The target was BAG family molecular chaperone regulator 2 from Thoracicalcarea.

Target sequence: MEPEEASAVSGDPRSVSGQLKQMMELVEHQVDALVEDTRRIQAERDNLIGTLLILQNDENVQGLEPRDKETVSATCESLVQKCLGVEINIDPAREPDQEVALHMVNNWIDQLVLTARQDPAQARLKCETYVRTLNGDGLVDETFSSIVTGCATTDRETVGSRLSGLLNYIDYMMGRPSEME

Starting binder: SMSLPERLSSDPREKFEFLRQLRARIDAVERAEEIASEKLEILADGEVETVEEAEEIVREARESVREVLREAR

Predicted complex (target, then binder):
């Protein structure tokens, strides 16, 4: 969209364009700060998962009374699932492995969205690799392939659409001139 | 990872207290991630029309993230 009505400022085009570019760079710095906050949050979540797994397998936990041991183990499992964003499924009519797989895939896509602001070339490479993995096209990411195979078929289609859309968005961002709208 | 003191791991009450602290931090981390991710998606989608609007969104998001994480400590 245009704006530009101060086009009468033609006697100083460098100044107007330069001021707008500086403002956009300032906002980008603040967005980058928020992205960095997100990376630290994710790192803390990953560390908490590791801590829970260590606690779950700790020898002193194995020496607790059976009820306390069961409580600690169930709590650790619940918290690991919460960190992964998957509710603990005790109902045998549900398919919790498909829900876990979908959550893990969506979390990786969320990480790609965050990465696209800081390192779009890397985000593009990962995103393209995942799209090719879904399509069975050549050498692929084996970990992603293993996880996405655990998703329901309709979920795989949704994931594929999301990844393709993100790849197109990243290509648009990397290919367009940096300017206003 | 968070360190697990050796004395703490030998006392069941201290283990349960540590788990409660981990739950509170995990809840806060989850809320902070939701806030940051939602705002980053809004910025990435290009729904924001002005630089000032983008700055307010980022500032508000960062303040909310810090408050959520501070309350869980």
């Amino acid at each position: 969209m245009e704006p530009e009505e101060a086009s009468a400022v033609s006697g100083d085009p460098r100044s107007v364009s330069g001021q707008l570019k500086q403002m956009m760079e300032l906002v980008e710095h603040q967005v980058d700060a928020l992205v960095e906050d997100t990376r630290r949050i994710q790192a803390e979540r990953d560390n908490l998962i590791g801590t829970l797994l260590i606690l779950q397998n700790d020898e002193n936990v194995q020496g607790l009374e059976p009820r306390d041991k069961e409580t600690v183990s169930a709590t650790c499992e619940s918290l690991v699932q919460k960190c992964l964003g998957v509710e603990i499924n005790i109902d045998p009519a549900r398919e919790p492995d498909q829900e876990v797989a979908l959550h893990m895939v969506n979390n990786w896509i969320d990480q790609l969205v965050l990465t696209a602001r800081q390192d779009p070339a890397q985000a593009r490479l990962k995103c393209e690799t995942y799209v090719r993995t879904l399509n069975g096209d050549g050498l692929v990411d084996e970990t992603f392939s293993s996880i996405v195979t655990g998703c329901a078929t309709t979920d795989r289609e949704t994931v594929g659409s999301r990844l393709s859309g993100l790849l197109n968005y990243i290509d648009y961002m990397m290919g367009r001139p940096s300017e206003m709208e | 990872s968070m360190s697990l003191p050796e004395r703490l791991s030998s006392d069941p009450r201290e283990k349960f207290e540590f788990l409660r602290q981990l739950r509170a931090r995990i809840d806060a981390v989850e809320r902070a991630e939701e806030i940051a991710s939602e705002k980053l998606e809004i910025l990435a989608d290009g729904e924001v029309e002005t630089v000032e609007e983008a700055e307010e969104i980022v500032r508000e998001a960062r303040e909310s993230v810090r408050e959520v994480l501070r309350e869980a400590r």

All structures and binding outcomes here were computational predictions, and none was measured.

## Variant 1: L22F and E52R

In the binder's second helix, L22 rested against target T51 and L52, while E52 in the third helix had no stable contact. Together, L22F and E52R were predicted to be detrimental to binding. The variant could not be placed reliably on the target. Phenylalanine may have been too bulky, but the charge reversal could also have contributed.

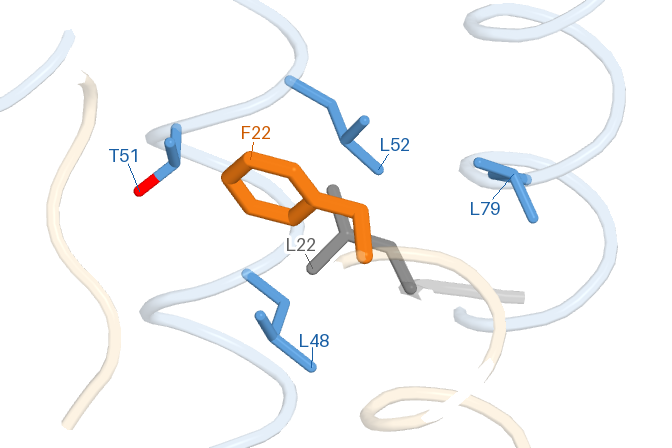
L22F beside target T51 and L52, with the old side chain gray, the new one orange and target residues blue. Throughout, dashed lines are the polar contacts of just the one model drawn; the text follows the consensus of the predictions, so the two can differ.

## Variant 2: R23W and R62S

Binder R23 lay against target L79. R62, in the third helix, touched target A33 and formed a salt bridge with D37. The R23W/R62S variant was expected to bind less tightly than the working design. Its pose was uncertain. Serine could not have kept the salt bridge, though the large tryptophan may also have mattered.

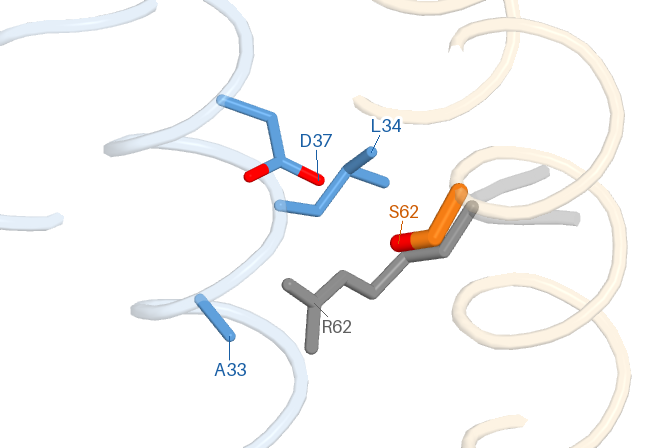
R62S near target A33, L34 and D37, overlaid on the earlier design's pose.

## Variant 3: R25Q and R62Q

Binder R25 and R62 formed salt bridges with target E44 and D37, respectively. Predicted affinity after R25Q and R62Q stood below that of the working design. No dependable binding mode emerged. Glutamine is polar but uncharged, so the loss of either ion pair, or both, was a plausible cause.

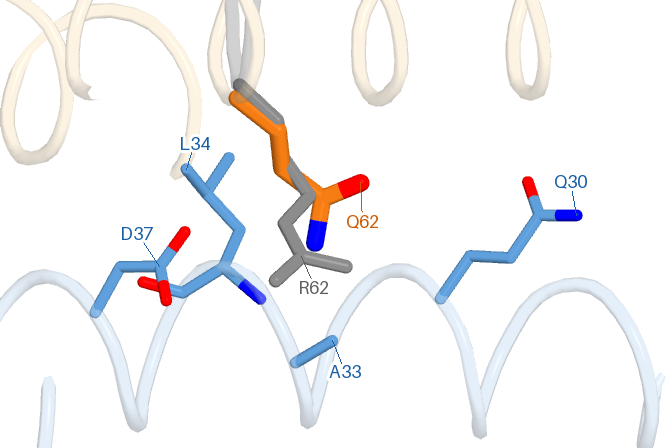
R62Q near target Q30 and D37, overlaid on the earlier design's pose.

## Variant 4: A32I

Binder A32, in the second helix, touched target I41. In the model, A32I made the binder neither tighter nor looser, and it was not kept. Isoleucine still met I41. Elsewhere, binder V51 reached target M24, L69 reached I41 and R62 hydrogen-bonded to Q30, with no apparent net benefit.

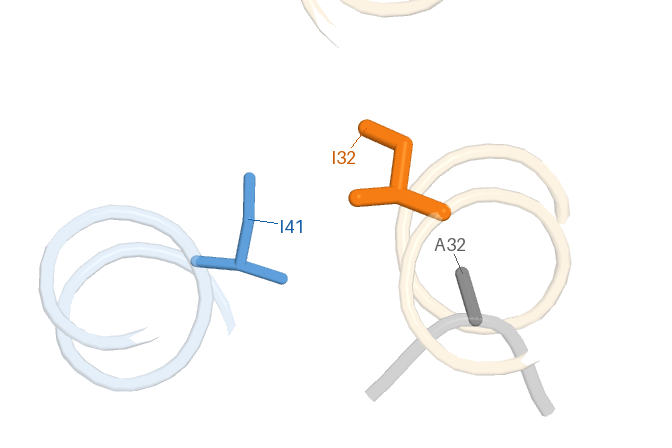
A32I beside target I41.

## Variant 5: A32L

A32L put leucine in place of the same alanine facing target I41. Its predicted effect on binding was detrimental. The complex could not be modelled with confidence. Since isoleucine was tolerated, shape probably mattered: leucine branches farther from the backbone and may have crowded the site.

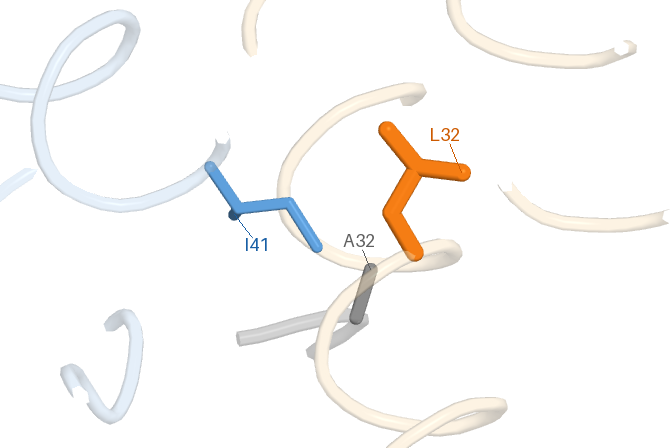
A32L beside target I41.

## Variant 6: R62K

R62K shortened the binder side chain that touched target A33 and paired with D37, while preserving its charge. This variant was expected to bind more weakly than the working design. Its placement was unreliable. Positive charge alone seemed insufficient, and arginine's reach and broad hydrogen-bonding group may have been what lysine, serine and glutamine all lacked.

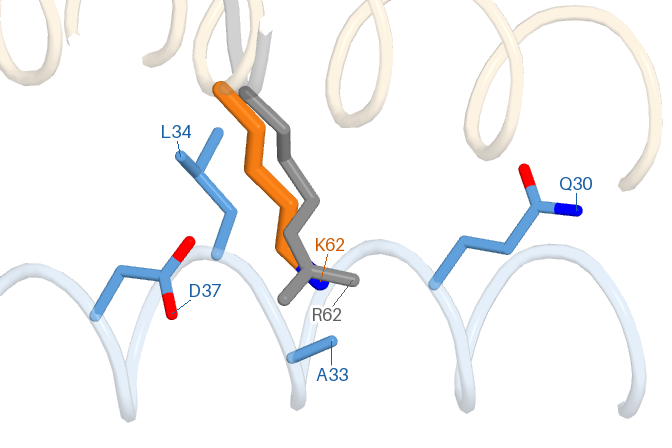
R62K near target A33 and D37, overlaid on the earlier design's pose.

## Variant 7: S10G and A54K

Binder S10, in a loop, grazed target N60, and A54 in the third helix sat against target V27. After S10G and A54K, computed affinity stood above that of the working design, and both mutations were carried forward. G10 still grazed N60, while K54 only brushed V27. These contacts did not explain the gain, and neither mutation was tested alone.

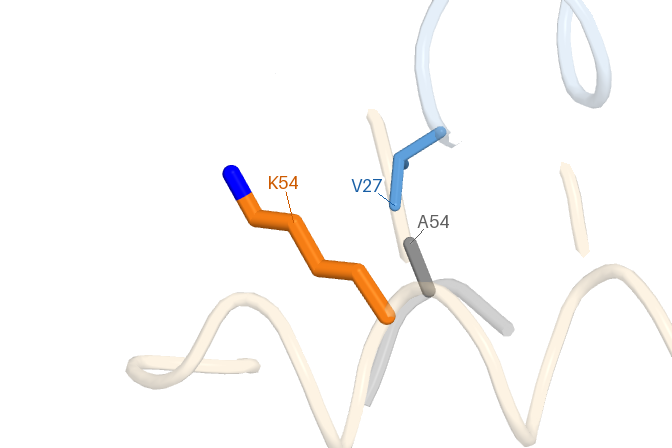
A54K beside target V27.

## Variant 8: R25H and I26E

Binder R25 paired with target E44 and leaned on L48. Its neighbour I26 nestled among target L48, L79, K82 and C83. R25H with I26E made the binder a much looser one in the prediction. No convincing pose was found. Glutamate probably suited this largely nonpolar pocket poorly, and the shorter, mostly neutral histidine was unlikely to preserve the salt bridge.

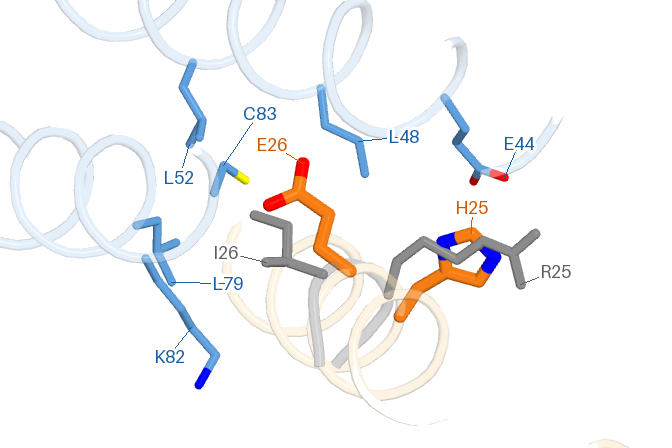
I26E and R25H near target E44, L48, L79 and C83, overlaid on the earlier design's pose.

## Variant 9: A61L

Binder A61, in the third helix, lay against target L34. A61L was predicted to be highly detrimental to binding. The model gave no trustworthy arrangement of the two proteins. The helices probably approached too closely here to admit leucine, despite its matching hydrophobic chemistry.

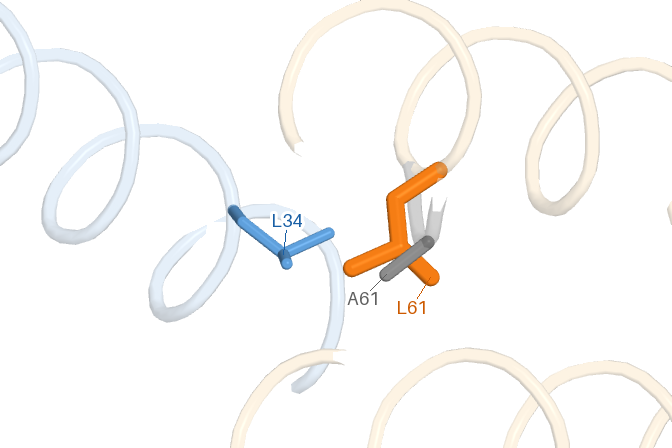
A61L beside target L34.

## Variant 10: A32F

A32F placed an aromatic ring where binder A32 met target I41. The variant was expected to bind far less tightly than the working design. Its pose was unresolved. Taken with the isoleucine and leucine results, this suggested a cramped site with little room for bulk far from the backbone.

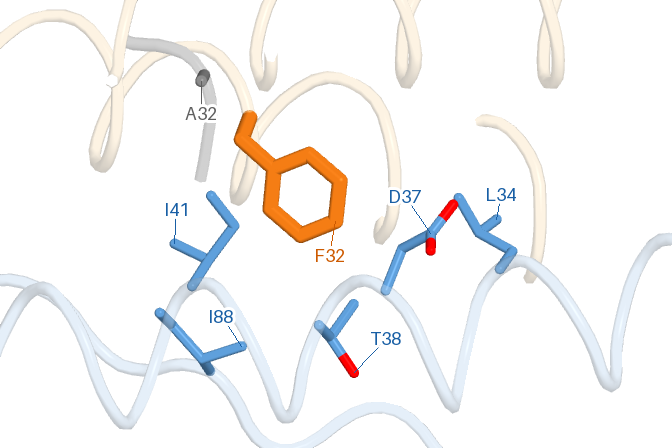
A32F near target L34, D37, T38 and I41.

## Variant 11: K15Q

Binder K15, early in the second helix, rested on target N60 and V61. Modelled affinity after K15Q rose above that of the working design, and the mutation was retained. Glutamine made only glancing contact with target N60, V61 and L64. Lysine had formed no salt bridge, so its charge may have been dispensable, but the contacts left the improvement unexplained.

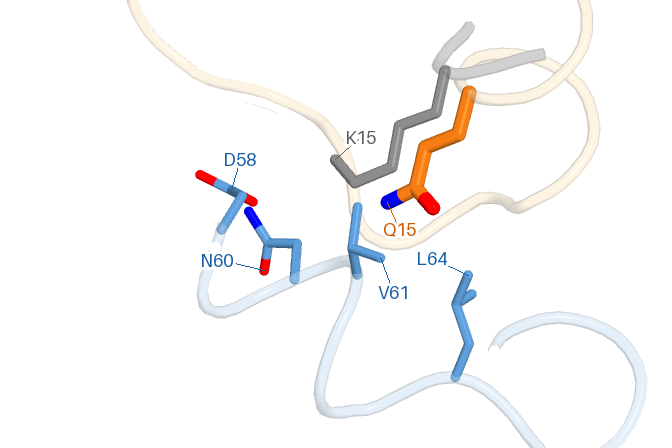
K15Q near target N60, V61 and L64.

## Variant 12: E33S

Binder E33, in the second helix, touched target I41 and formed a salt bridge with R45. E33S was predicted to make the binder much tighter, and it joined the working design. Serine hydrogen-bonded to the backbone of E87 in a target loop. Binder E30 also gained contact with target V86, and binder M2 with I54 and Y172. A small, neutral side chain may have let the acidic loop settle closer, outweighing the lost salt bridge.

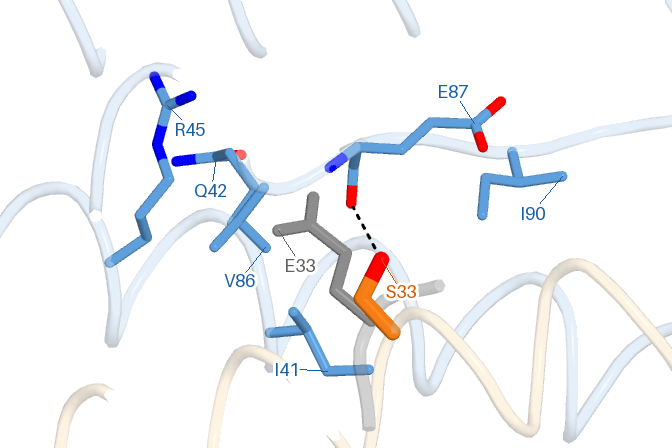
E33S near target I41, R45, V86 and E87.

## Variant 13: I26E

I26E, this time alone, replaced the binder isoleucine seated among target L48, L79, K82 and C83. The computed effect on binding was strongly detrimental. The variant had no reliable pose. Burying a carboxylate among leucines was probably too costly even with K82 nearby, and this mutation could have accounted for the result of variant 8.

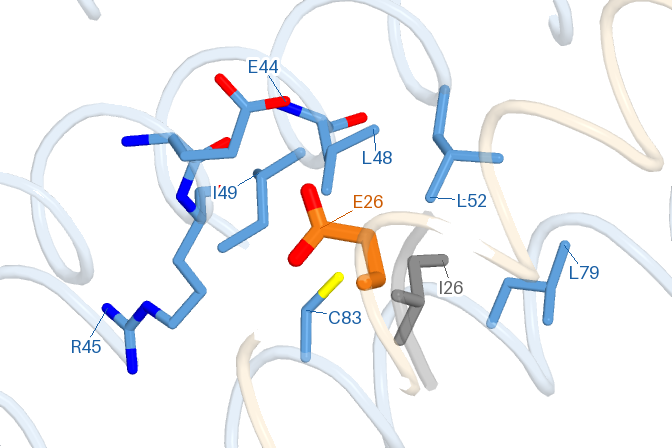
I26E near target L48, L52, L79 and C83, overlaid on the earlier design's pose.

## Variant 14: S37A

Binder S37, farther along the second helix, hydrogen-bonded to target E87. The S37A variant was expected to bind about as well as the working design and was not adopted. Alanine only skimmed target E87 and I90, and binder M2 lost contact with Y172. The hydrogen bond apparently contributed little, perhaps because water could replace it.

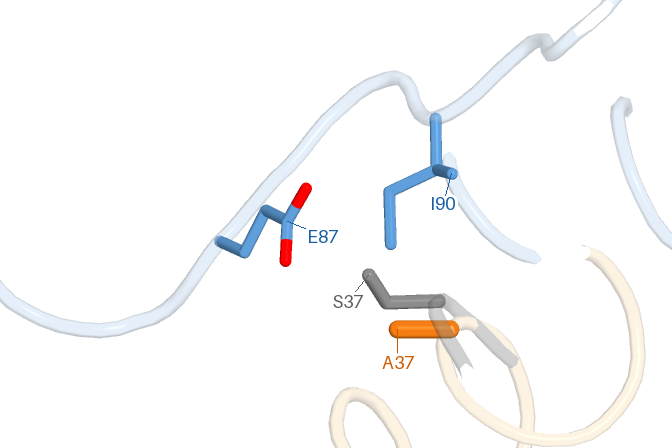
S37A near target E87 and I90.

## Variant 15: P5A

Binder P5, in the first helix, lightly touched target Y172. Predicted affinity after P5A stood level with that of the working design, so proline stayed. Alanine made no lasting contact. Binder M2 lost target I54 and Y172, while binder V65 gained I41, suggesting that the N-terminal contacts were not decisive.

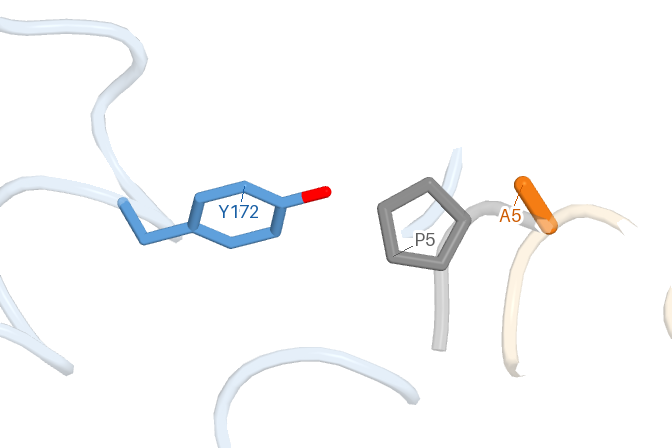
P5A near target Y172.

## Final design and the target's preferences

The best design was variant 12, carrying S10G, K15Q, E33S and A54K. It had a confidently modelled interface and was predicted to bind far better than the starting binder.

Final sequence: SMSLPERLSGDPREQFEFLRQLRARIDAVERASEIASEKLEILADGEVETVEEKEEIVREARESVREVLREAR

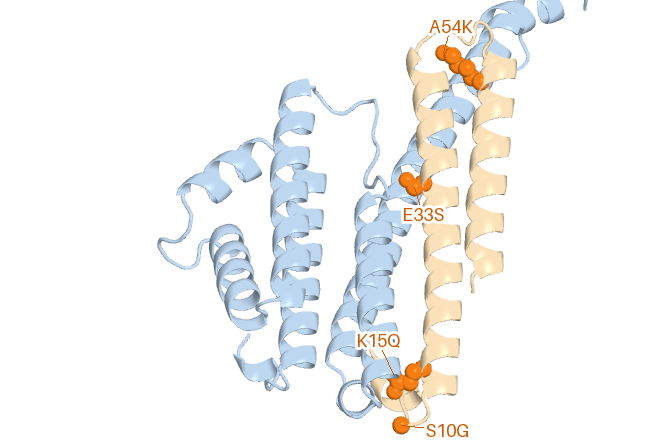
The final complex, with the target pale blue, the binder pale orange and side chains that differ from the start as orange spheres.

The predictions favored a hydrophobic face on the binder's second helix, with F16, L19, L22 and I26 covering target L48, L52, L55, V72 and L79, and L40 and V58 meeting target L34. Of these binder positions, only I26 was mutated alone. Salt bridges ran alongside, from binder R25 to target E44, D27 and E30 to K82, and R62 to D37, where arginine was preferred even to lysine.

Small side chains suited the close approaches: alanine at binder position 61, alanine or isoleucine at 32, and serine at 33 beside the target's E87 loop. Glutamine was favored over lysine at 15, while 5 and 37 tolerated alanine. The predictions argued against glutamate at 26, leucine at 61, leucine or phenylalanine at 32, and replacing R62.